Target, a CDI immunity protein domain-containing protein from Ruminococcus: MVYKDRDISPEARKFYRMLKARPAQFLGCECITFLRTYMDGMVTADRLFNGTKNIIIPYGFTDFVEWYYGDNTCQDCFECVLKAEVDEKKALDKWFSLLDEYLTALGYDPIEMIQQ

Starting antibody Fv, numbered sequentially along each chain: VH: EVQLVESGGGLVQPGGSLRLSCAASGFTSSYRYYHWVRQAPGKGLEWVASINLNEGSTYYADSVKGRFTISADTSKNTAYLQMNSLRAEDTAVYYCARPWFSLEGDKFVPRFYWGQGTLVTVSS VL: DIQMTQSPSSLSASVGDRVTITCRASQSIPLYLAWYQQKPGKAPKLLIYSTSSLASGVPSRFSGSRSGTDFTLTISSLQPEDFATYYCQQTSRGTTPLTFGQGTKVEIK

Here is the predicted structure of the unmutated complex.
């Protein structure tokens, strides 16, 4: 079943494909903590310059991650994954794996890597 | 919509065998647990077996270890419970259950989905 | 393994009574605890998810709460259709074995 109006934006999909292809180039490190900071900047810029809110993290994703790990004390989805996986790179990889699982569960496509 | 349908129950003599099926539909590939839960007449719910296809792990209640085998075929979205050396105390309604979630408005709802159950009667 | 101890095992009550059922977890667990209602010949029906959230279509007379490892289902004013057996269940994603309370049968006095 496809949930109406729950997909991430085309711009967010493009960002994720580019990032997955070259994470160190975009983030400076293959680190989930750097991903969080980078995305905080993207959200802030969108609000300040566009006056609209692009869907970058799909609605309910933090709840899904908390349920996945059985931990409802997390501040956000990034903290929840890092707490469980411990290693920054493994957490980054797992975060994308969980994003793909959640998007497909909502009836949307997983993130595709950009071919070189 | 998400659905689970059990089949394969029936009447069997002690020492006999049955194979139960649980056909799943509406689940995506992101979650791979199947659970079998049984309820004897007038009794509470008793967990029987689980399979985690992500890890390839199976788990059994002590009361059925060595006699029951849980398996699944992901290409058919179906789980199975092979029950051998059946005893009178195995008489129960057998339910298939899976954890899943839904979005209901703005709410994330984690829940178990249950089938209708299939009756297994073991008697001479 | 986590065990859920449910009490009482049965109770008799009249329409309009306040009913309280308790499940105690053997250790601290996340708030992923569900309450089910089951009537004879039917599969369990979800009432409460995530400790205190009402499932869709469940009347507001049902409520859930937690204090430490004690989880409580409350029916504020019992109705004729509420005579049934109630179970708690830990519903964390990867929990095996599945653990249920022993059940509480609510009967008409």
């Amino acid at each position: 079943m496809v949930y109406k109006d729950r997909d991430i934006s085309p711009e967010a999909r493009k960002f994720y494909r580019m990032l997955k292809a070259r994470p160190a180039q975009f983030l400076g490190c293959e680190c989930i903590t750097f991903l969080r900071t980078y995305m905080d900047g993207m959200v802030t810029a969108d609000r300040l310059f566009n006056g609209t809110k692009n869907i970058i993290i799909p609605y309910g994703f933090t709840d899904f991650v908390e349920w996945y790990y059985g931990d409802n004390t997390c501040q956000d989805c990034f903290e929840c994954v890092l707490k469980a996986e411990v290693d920054e790179k493994k957490a980054l990889d797992k975060w994308f794996s969980l994003l793909d699982e959640y998007l497909t569960a909502l009836g949307y496509d997983p993130i595709e890597m950009i071919q070189q | 919509e998400v659905q689970l349908v059990e089949s394969g129950g029936g009447l069997v003599q002690p020492g006999g065998s049955l194979r139960l099926s649980c056909a799943a539909s509406g689940f995506t590939s992101s979650y791979r647990y199947y659970h079998w839960v049984r309820q004897a007449p007038g009794k509470g719910l008793e967990w029987v077996a689980s399979i985690n296809l992500n890890e390839g792990s199976t788990y059994y209640a002590d009361s059925v270890k060595g006699r029951f085998t849980i398996s699944a075929d992901t290409s058919k979205n179906t789980a199975y419970l092979q029950m051998n050396s059946l005893r009178a105390e195995d008489t129960a309604v057998y339910y298939c259950a899976r954890p899943w979630f839904s979005l209901e408005g703005d709410k994330f709802v984690p829940r178990f989905y249950w089938g209708q159950g299939t009756l297994v009667t073991v008697s001479s | 393994d986590i065990q859920m101890t449910q009490s009482p095992s049965s109770l008799s009550a009249s329409v309009g009574d306040r009913v309280t059922i308790t499940c105690r977890a053997s250790q601290s667990i996340p708030l992923y605890l569900a309450w089910y209602q089951q009537k004879p010949g039917k599969a369990p029906k979800l009432l409460i998810y995530s400790t205190s959230s009402l499932a869709s279509g469940v009347p507001s007379r049902f409520s859930g709460s937690r204090s430490g490892t004690d989880f409580t289902l409350t029916i504020s004013s019992l109705q004729p259709e509420d005579f049934a057996t109630y179970y708690c269940q830990q519903t964390s994603r990867g929990t095996t074995p599945l653990t249920f309370g022993q059940g509480t049968k609510v009967e008409i006095k």

All structures and binding changes here come from computer predictions, not measurements.

## Step 1: VH 110, VL 31 and 93

What does VH Pro110Glu with VL Leu31Tyr/Arg93Ser do?

Prediction: affinity decreases sharply from the starting design, our first reference. Originally, VH Pro110 rests on target Trp67, VL Leu31 on target Asn72, and VL Arg93 on target Trp67 and Tyr68. The variant cannot be placed reliably, so its contacts offer no explanation.

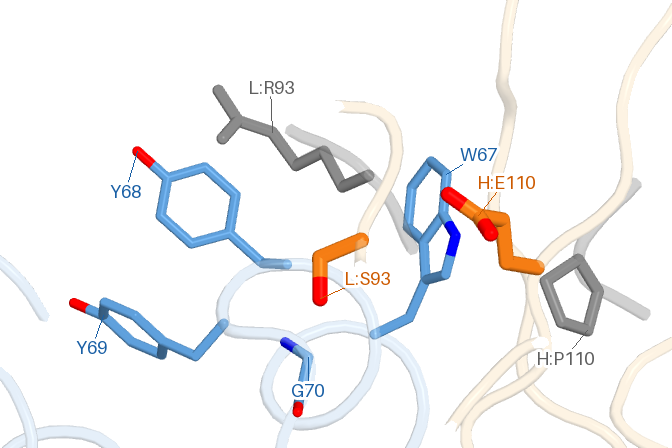
VL Arg93Ser and VH Pro110Glu overlaid on the earlier pose near target Trp67 and Tyr68, with old side chains gray, new ones orange and target residues blue. The close-ups each come from a single predicted structure, whose polar contacts are dashed; the text goes by what most predictions agree on, which may be fewer bonds.

## Step 2: VH 32 and 104, VL 95

How does VH Arg32His/Glu104Asp with VL Thr95Leu fare?

Prediction: affinity increases, making this the reference. None of the old residues touches the target steadily, and of the new ones only VH His32 grazes it, at Glu101. VL Arg93 also gains a hydrogen bond to the target's Tyr68 backbone. The benefit may be indirect, and no single change can claim it.

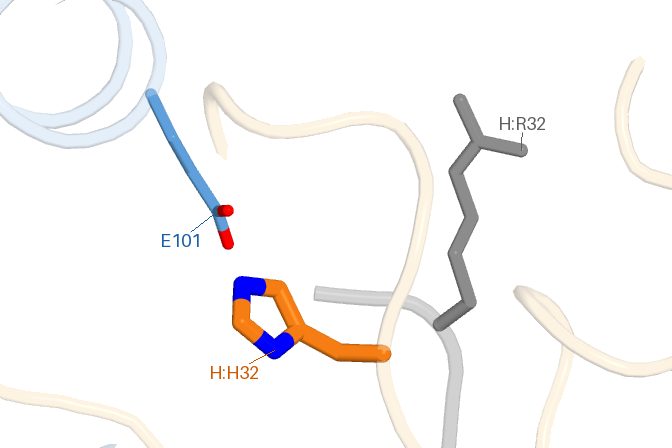
VH Arg32His beside target Glu101.

## Step 3: VH 106

What happens with VH Asp106Phe?

Prediction: affinity is about level, so Asp stays. The ring keeps the contact with target Tyr59 and adds target Arg6, while VL Leu31 leaves target Asn72. The position seems to accept quite different chemistries.

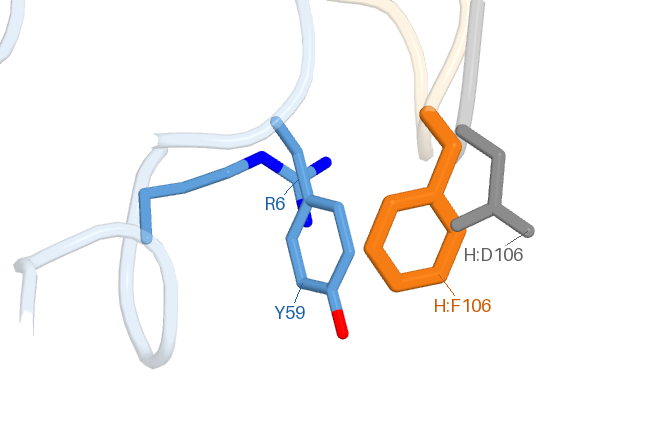
VH Asp106Phe with target Arg6 and Tyr59.

## Step 4: VL 30

And VL Pro30Asn?

Prediction: affinity decreases. Pro sits against target Gly70, whereas Asn only brushes target Asn72. VL Leu31 loses its contact, and VL Tyr32 its hydrogen bonds to the backbone of target Glu66 and Trp67. Proline's rigidity probably holds these neighbours in place.

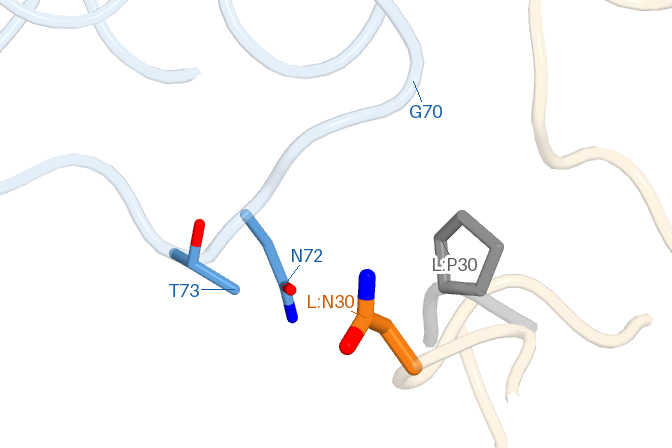
VL Pro30Asn near target Gly70 and Asn72.

## Step 5: VH 28 and 108, VL 30

What comes of VH Thr28Ile/Phe108Ile with VL Pro30Thr?

Prediction: a large decrease in affinity, with no dependable pose. The changes remove VH Thr28's hydroxyl, a possible partner for the target's Ala105 backbone, and VH Phe108's ring, which covers target Asp63, Phe64 and Trp67. The VL proline goes too, and the effects cannot be separated.

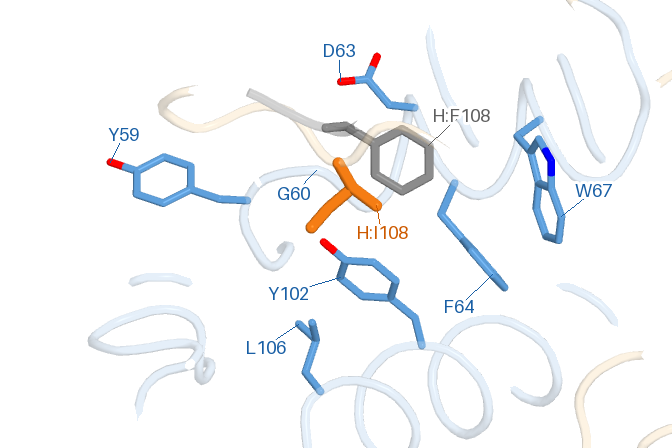
VH Phe108Ile near target Asp63, Phe64 and Trp67.

## Step 6: VH 101 and 108, VL 32

What about VH Phe101Val/Phe108Leu with VL Tyr32Ser?

Prediction: affinity falls steeply, and the binding pose is uncertain. In the reference, VH Phe101 lies against target Phe64, Trp67, Tyr102 and Ala105. All three replaced rings touch target Trp67, and smaller side chains plausibly leave this aromatic patch poorly covered.

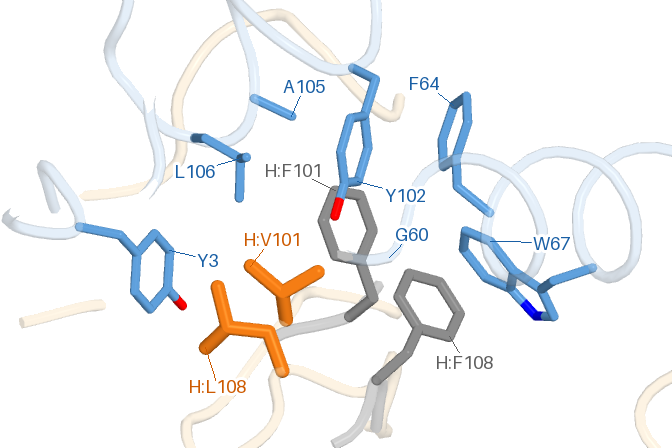
VH Phe101Val/Phe108Leu overlaid on the earlier pose near target Phe64, Trp67 and Tyr102.

## Step 7: VH 31 and 101, VL 32

Where does VH Tyr31Phe/Phe101Leu with VL Tyr32Arg lead?

Prediction: affinity decreases greatly. The antibody shifts, and although VH Phe31 picks up target Ala105, VH Leu101 misses target Trp67 and Tyr102. VL Arg32 bonds to the target backbone at Tyr69 instead of Glu66 and Trp67. Reduced aromatic packing may contribute.

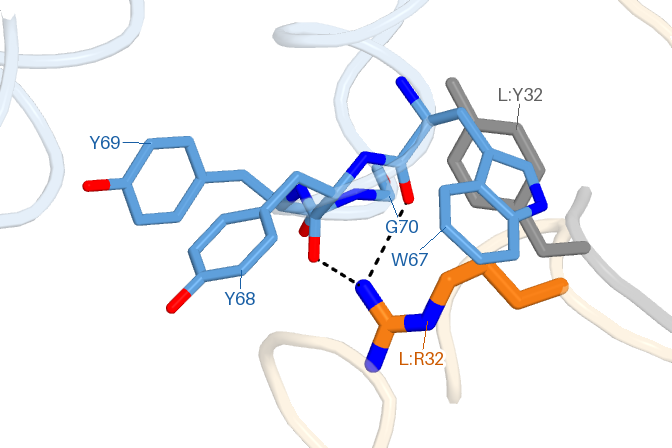
VL Tyr32Arg near target Trp67 and Tyr69, with the old binder overlaid on the variant's pose.

## Step 8: VH 110

What does VH Pro110Thr do alone?

Prediction: affinity drops sharply. Thr still touches target Trp67, but the pose moves, and VH Thr28 and Trp100 both leave target Ala105. Proline likely sets the shape of CDR-H3, which could also bear on step 1.

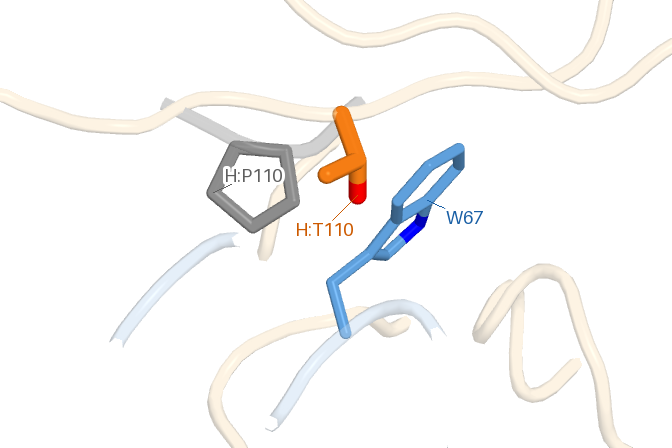
VH Pro110Thr against target Trp67.

## Step 9: VH 102

How does VH Ser102Thr compare?

Prediction: affinity increases, and the change joins the reference. Both residues merely skim target Tyr3, so contacts do not explain the gain. Threonine's branched side chain might steady the loop between VH Phe101 and Leu103.

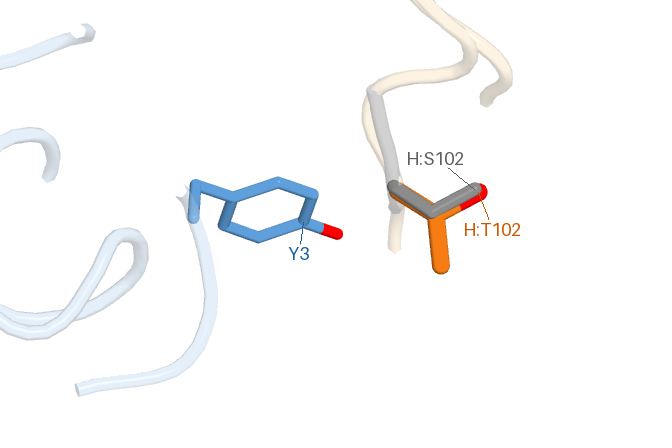
VH Ser102Thr near target Tyr3.

## Step 10: VL 93

What is the effect of VL Arg93Ser by itself?

Prediction: a decrease in affinity. Ser hydrogen-bonds to the backbone of target Trp67 and Tyr68 but gives up Arg's packing on Tyr68. VL Tyr32 also loses its hydrogen bond to target Trp67. Arginine's long side chain may suit this aromatic surface better.

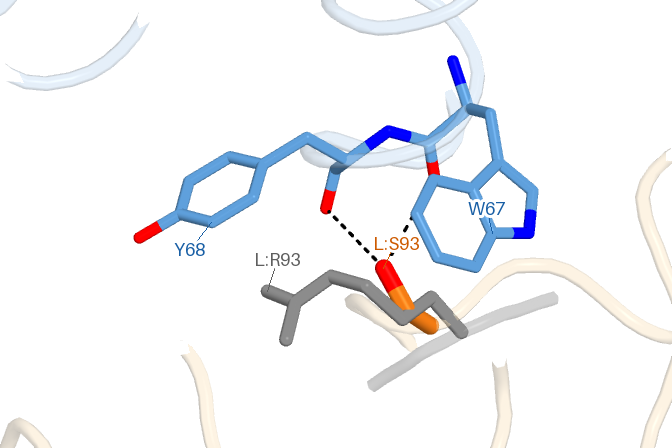
VL Arg93Ser with target Trp67 and Tyr68.

## Step 11: VH 108

What follows from VH Phe108Arg?

Prediction: affinity is greatly reduced. Arg abandons target Asp63, Phe64 and Trp67, hydrogen-bonding instead to target Tyr102 and the Lys4 backbone. In the shifted pose, VH Glu55 approaches the like-charged target Glu101. The new polar contacts apparently cannot replace a ring packed among aromatics.

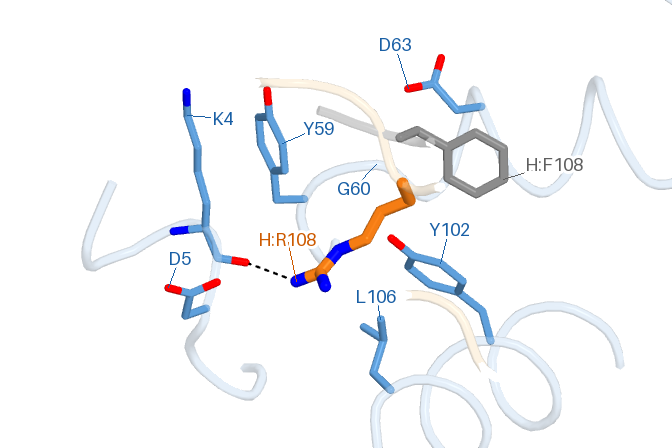
VH Phe108Arg near target Lys4, Asp63 and Tyr102.

## Step 12: VH 101, 102 and 108

How about VH Phe101Val/Thr102Gly/Phe108Gly?

Prediction: affinity decreases steeply. VH Val101 keeps hydrophobic contacts but misses target Trp67, and both glycines make only glancing contact. The pose changes, breaking VH Leu103's backbone hydrogen bond to target Tyr3. Lost bulk and a floppier loop are both plausible causes.

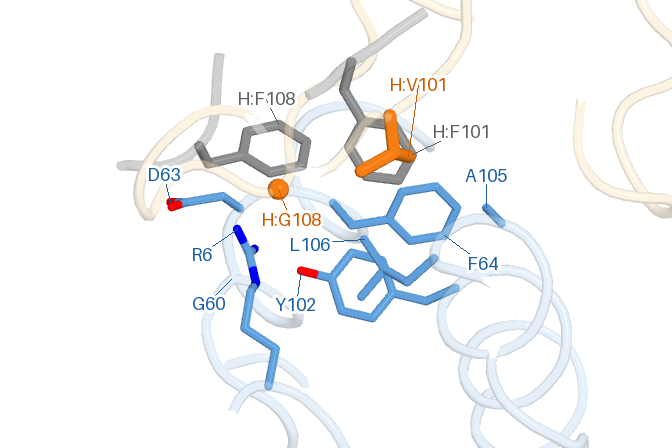
VH Phe101Val/Phe108Gly near target Asp63, Phe64 and Tyr102.

## Step 13: VH 101 to 103

What does VH Phe101Val/Thr102Ile/Leu103Val bring?

Prediction: much lower affinity, with no trustworthy pose. In the reference, VH Leu103 nestles against target Tyr3, Arg6 and Leu106. The valines remain hydrophobic but may be too short, though neither is tested alone.

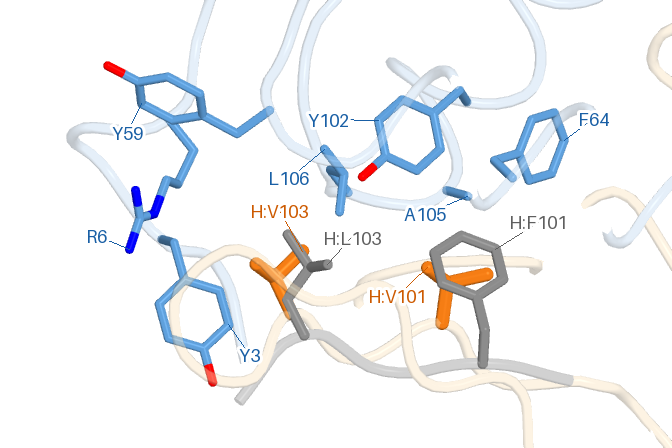
VH Phe101Val/Leu103Val near target Tyr3, Phe64 and Leu106.

## Step 14: VL 32

What happens with VL Tyr32Phe?

Prediction: affinity is essentially unchanged, and Tyr stays. Without the hydroxyl, the hydrogen bonds to the backbone of target Glu66 and Trp67 vanish, but the ring packs against both residues. VL Thr91 gains a backbone hydrogen bond to target Trp67. The ring seems to matter more than the hydroxyl.

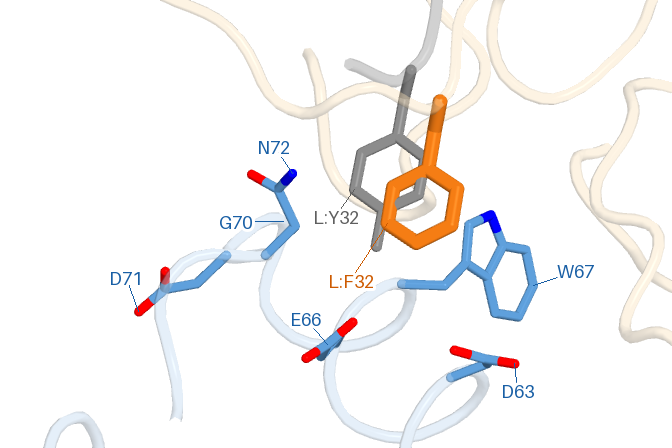
VL Tyr32Phe beside target Glu66 and Trp67.

## Step 15: VH 99, 105 and 106

How does VH Pro99Leu/Gly105Ala/Asp106Glu perform?

Prediction: affinity decreases sharply. VH Leu99 makes fuller contact with target Trp67, but the pose shifts and two links to target Arg6 disappear: VH Gly105's backbone hydrogen bond and the salt bridge VH Asp106 makes in the current reference. Replacing both a proline and a glycine may reshape the loop.

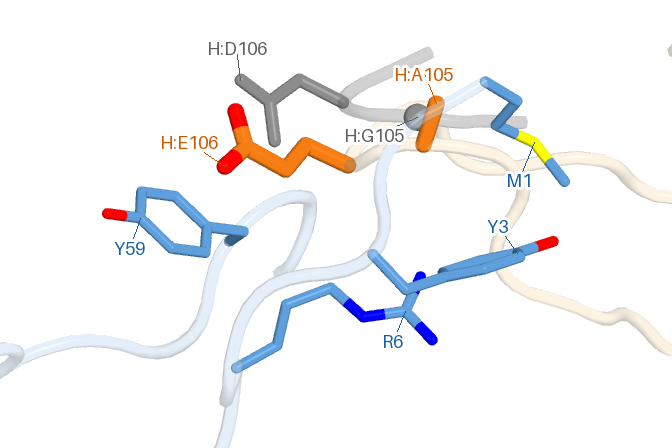
VH Gly105Ala/Asp106Glu near target Tyr3, Arg6 and Tyr59.

## Step 16: VH 99, VL 31 and 93

What results from VH Pro99Glu with VL Leu31Ile/Arg93Gln?

Prediction: affinity goes down. VL Ile31 keeps target Asn72, and VL Gln93 keeps Arg's packing but loses the hydrogen bond to the target's Tyr68 backbone. VH Glu99 presses an acidic side chain against target Trp67, which Pro only grazes. The lost bond or the added charge could be responsible.

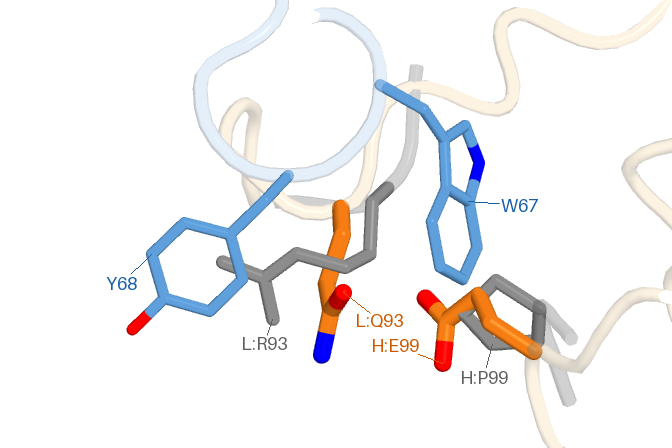
VL Arg93Gln and VH Pro99Glu with target Trp67 and Tyr68.

## Step 17: VH 32

What does VH His32Ile do?

Prediction: affinity decreases. His lightly touches target Tyr68 and Glu101, while Ile makes no lasting contact. A polar ring may suit this edge, although such faint contacts explain little.

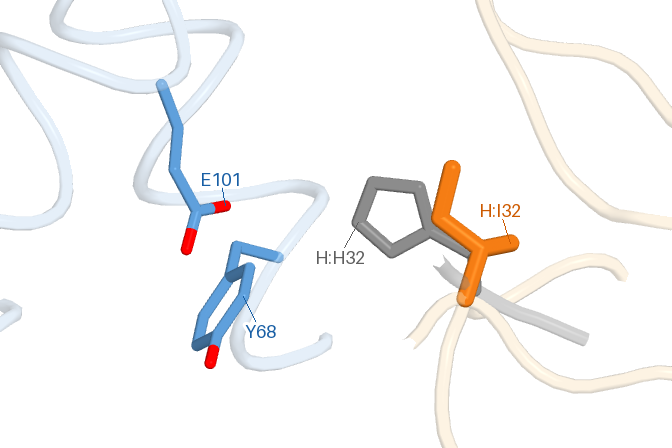
VH His32Ile near target Tyr68 and Glu101.

## What this target wants

The best design carries VH Arg32His/Ser102Thr/Glu104Asp and VL Thr95Leu. Its predicted affinity is far above the start's, with moderate confidence in the modelled interface.

Its sequence: VH: EVQLVESGGGLVQPGGSLRLSCAASGFTSSYHYYHWVRQAPGKGLEWVASINLNEGSTYYADSVKGRFTISADTSKNTAYLQMNSLRAEDTAVYYCARPWFTLDGDKFVPRFYWGQGTLVTVSS VL: DIQMTQSPSSLSASVGDRVTITCRASQSIPLYLAWYQQKPGKAPKLLIYSTSSLASGVPSRFSGSRSGTDFTLTISSLQPEDFATYYCQQTSRGLTPLTFGQGTKVEIK

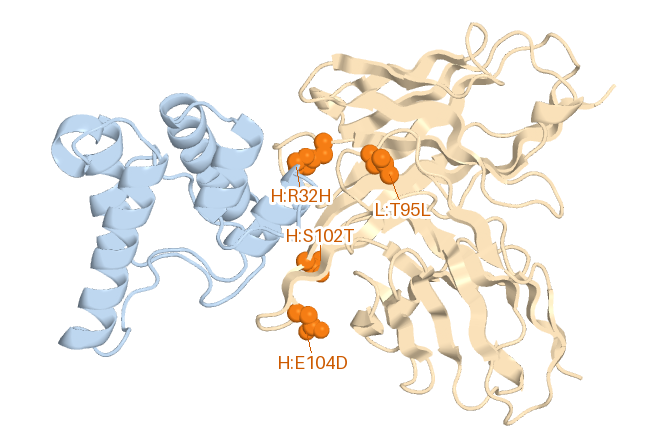
The final complex, with the target pale blue, the antibody pale orange and side chains that differ from the start as orange spheres.

The predictions favor aromatic rings at VH 101, VH 108 and VL 32, gathered around target Trp67, with the two VH rings also covering target Phe64. VL 32 accepts Tyr or Phe, and the case for VH Phe101 rests on combined changes. They also favor long VL Arg93 against target Tyr68, and loop-shaping prolines at VH 110 and VL 30.

VH Leu103 and Gly105 hold the target's Tyr3 and Arg6 region, and VH Thr28 and Trp100 cover target Ala105, though none is changed alone. VH 106 tolerates Asp or Phe. The gains come at the margins, where Thr is preferred to Ser at VH 102, and His to Ile at VH 32. The modelled results argue against shrinking the central rings, putting a charge at VH 108, or replacing the loop prolines.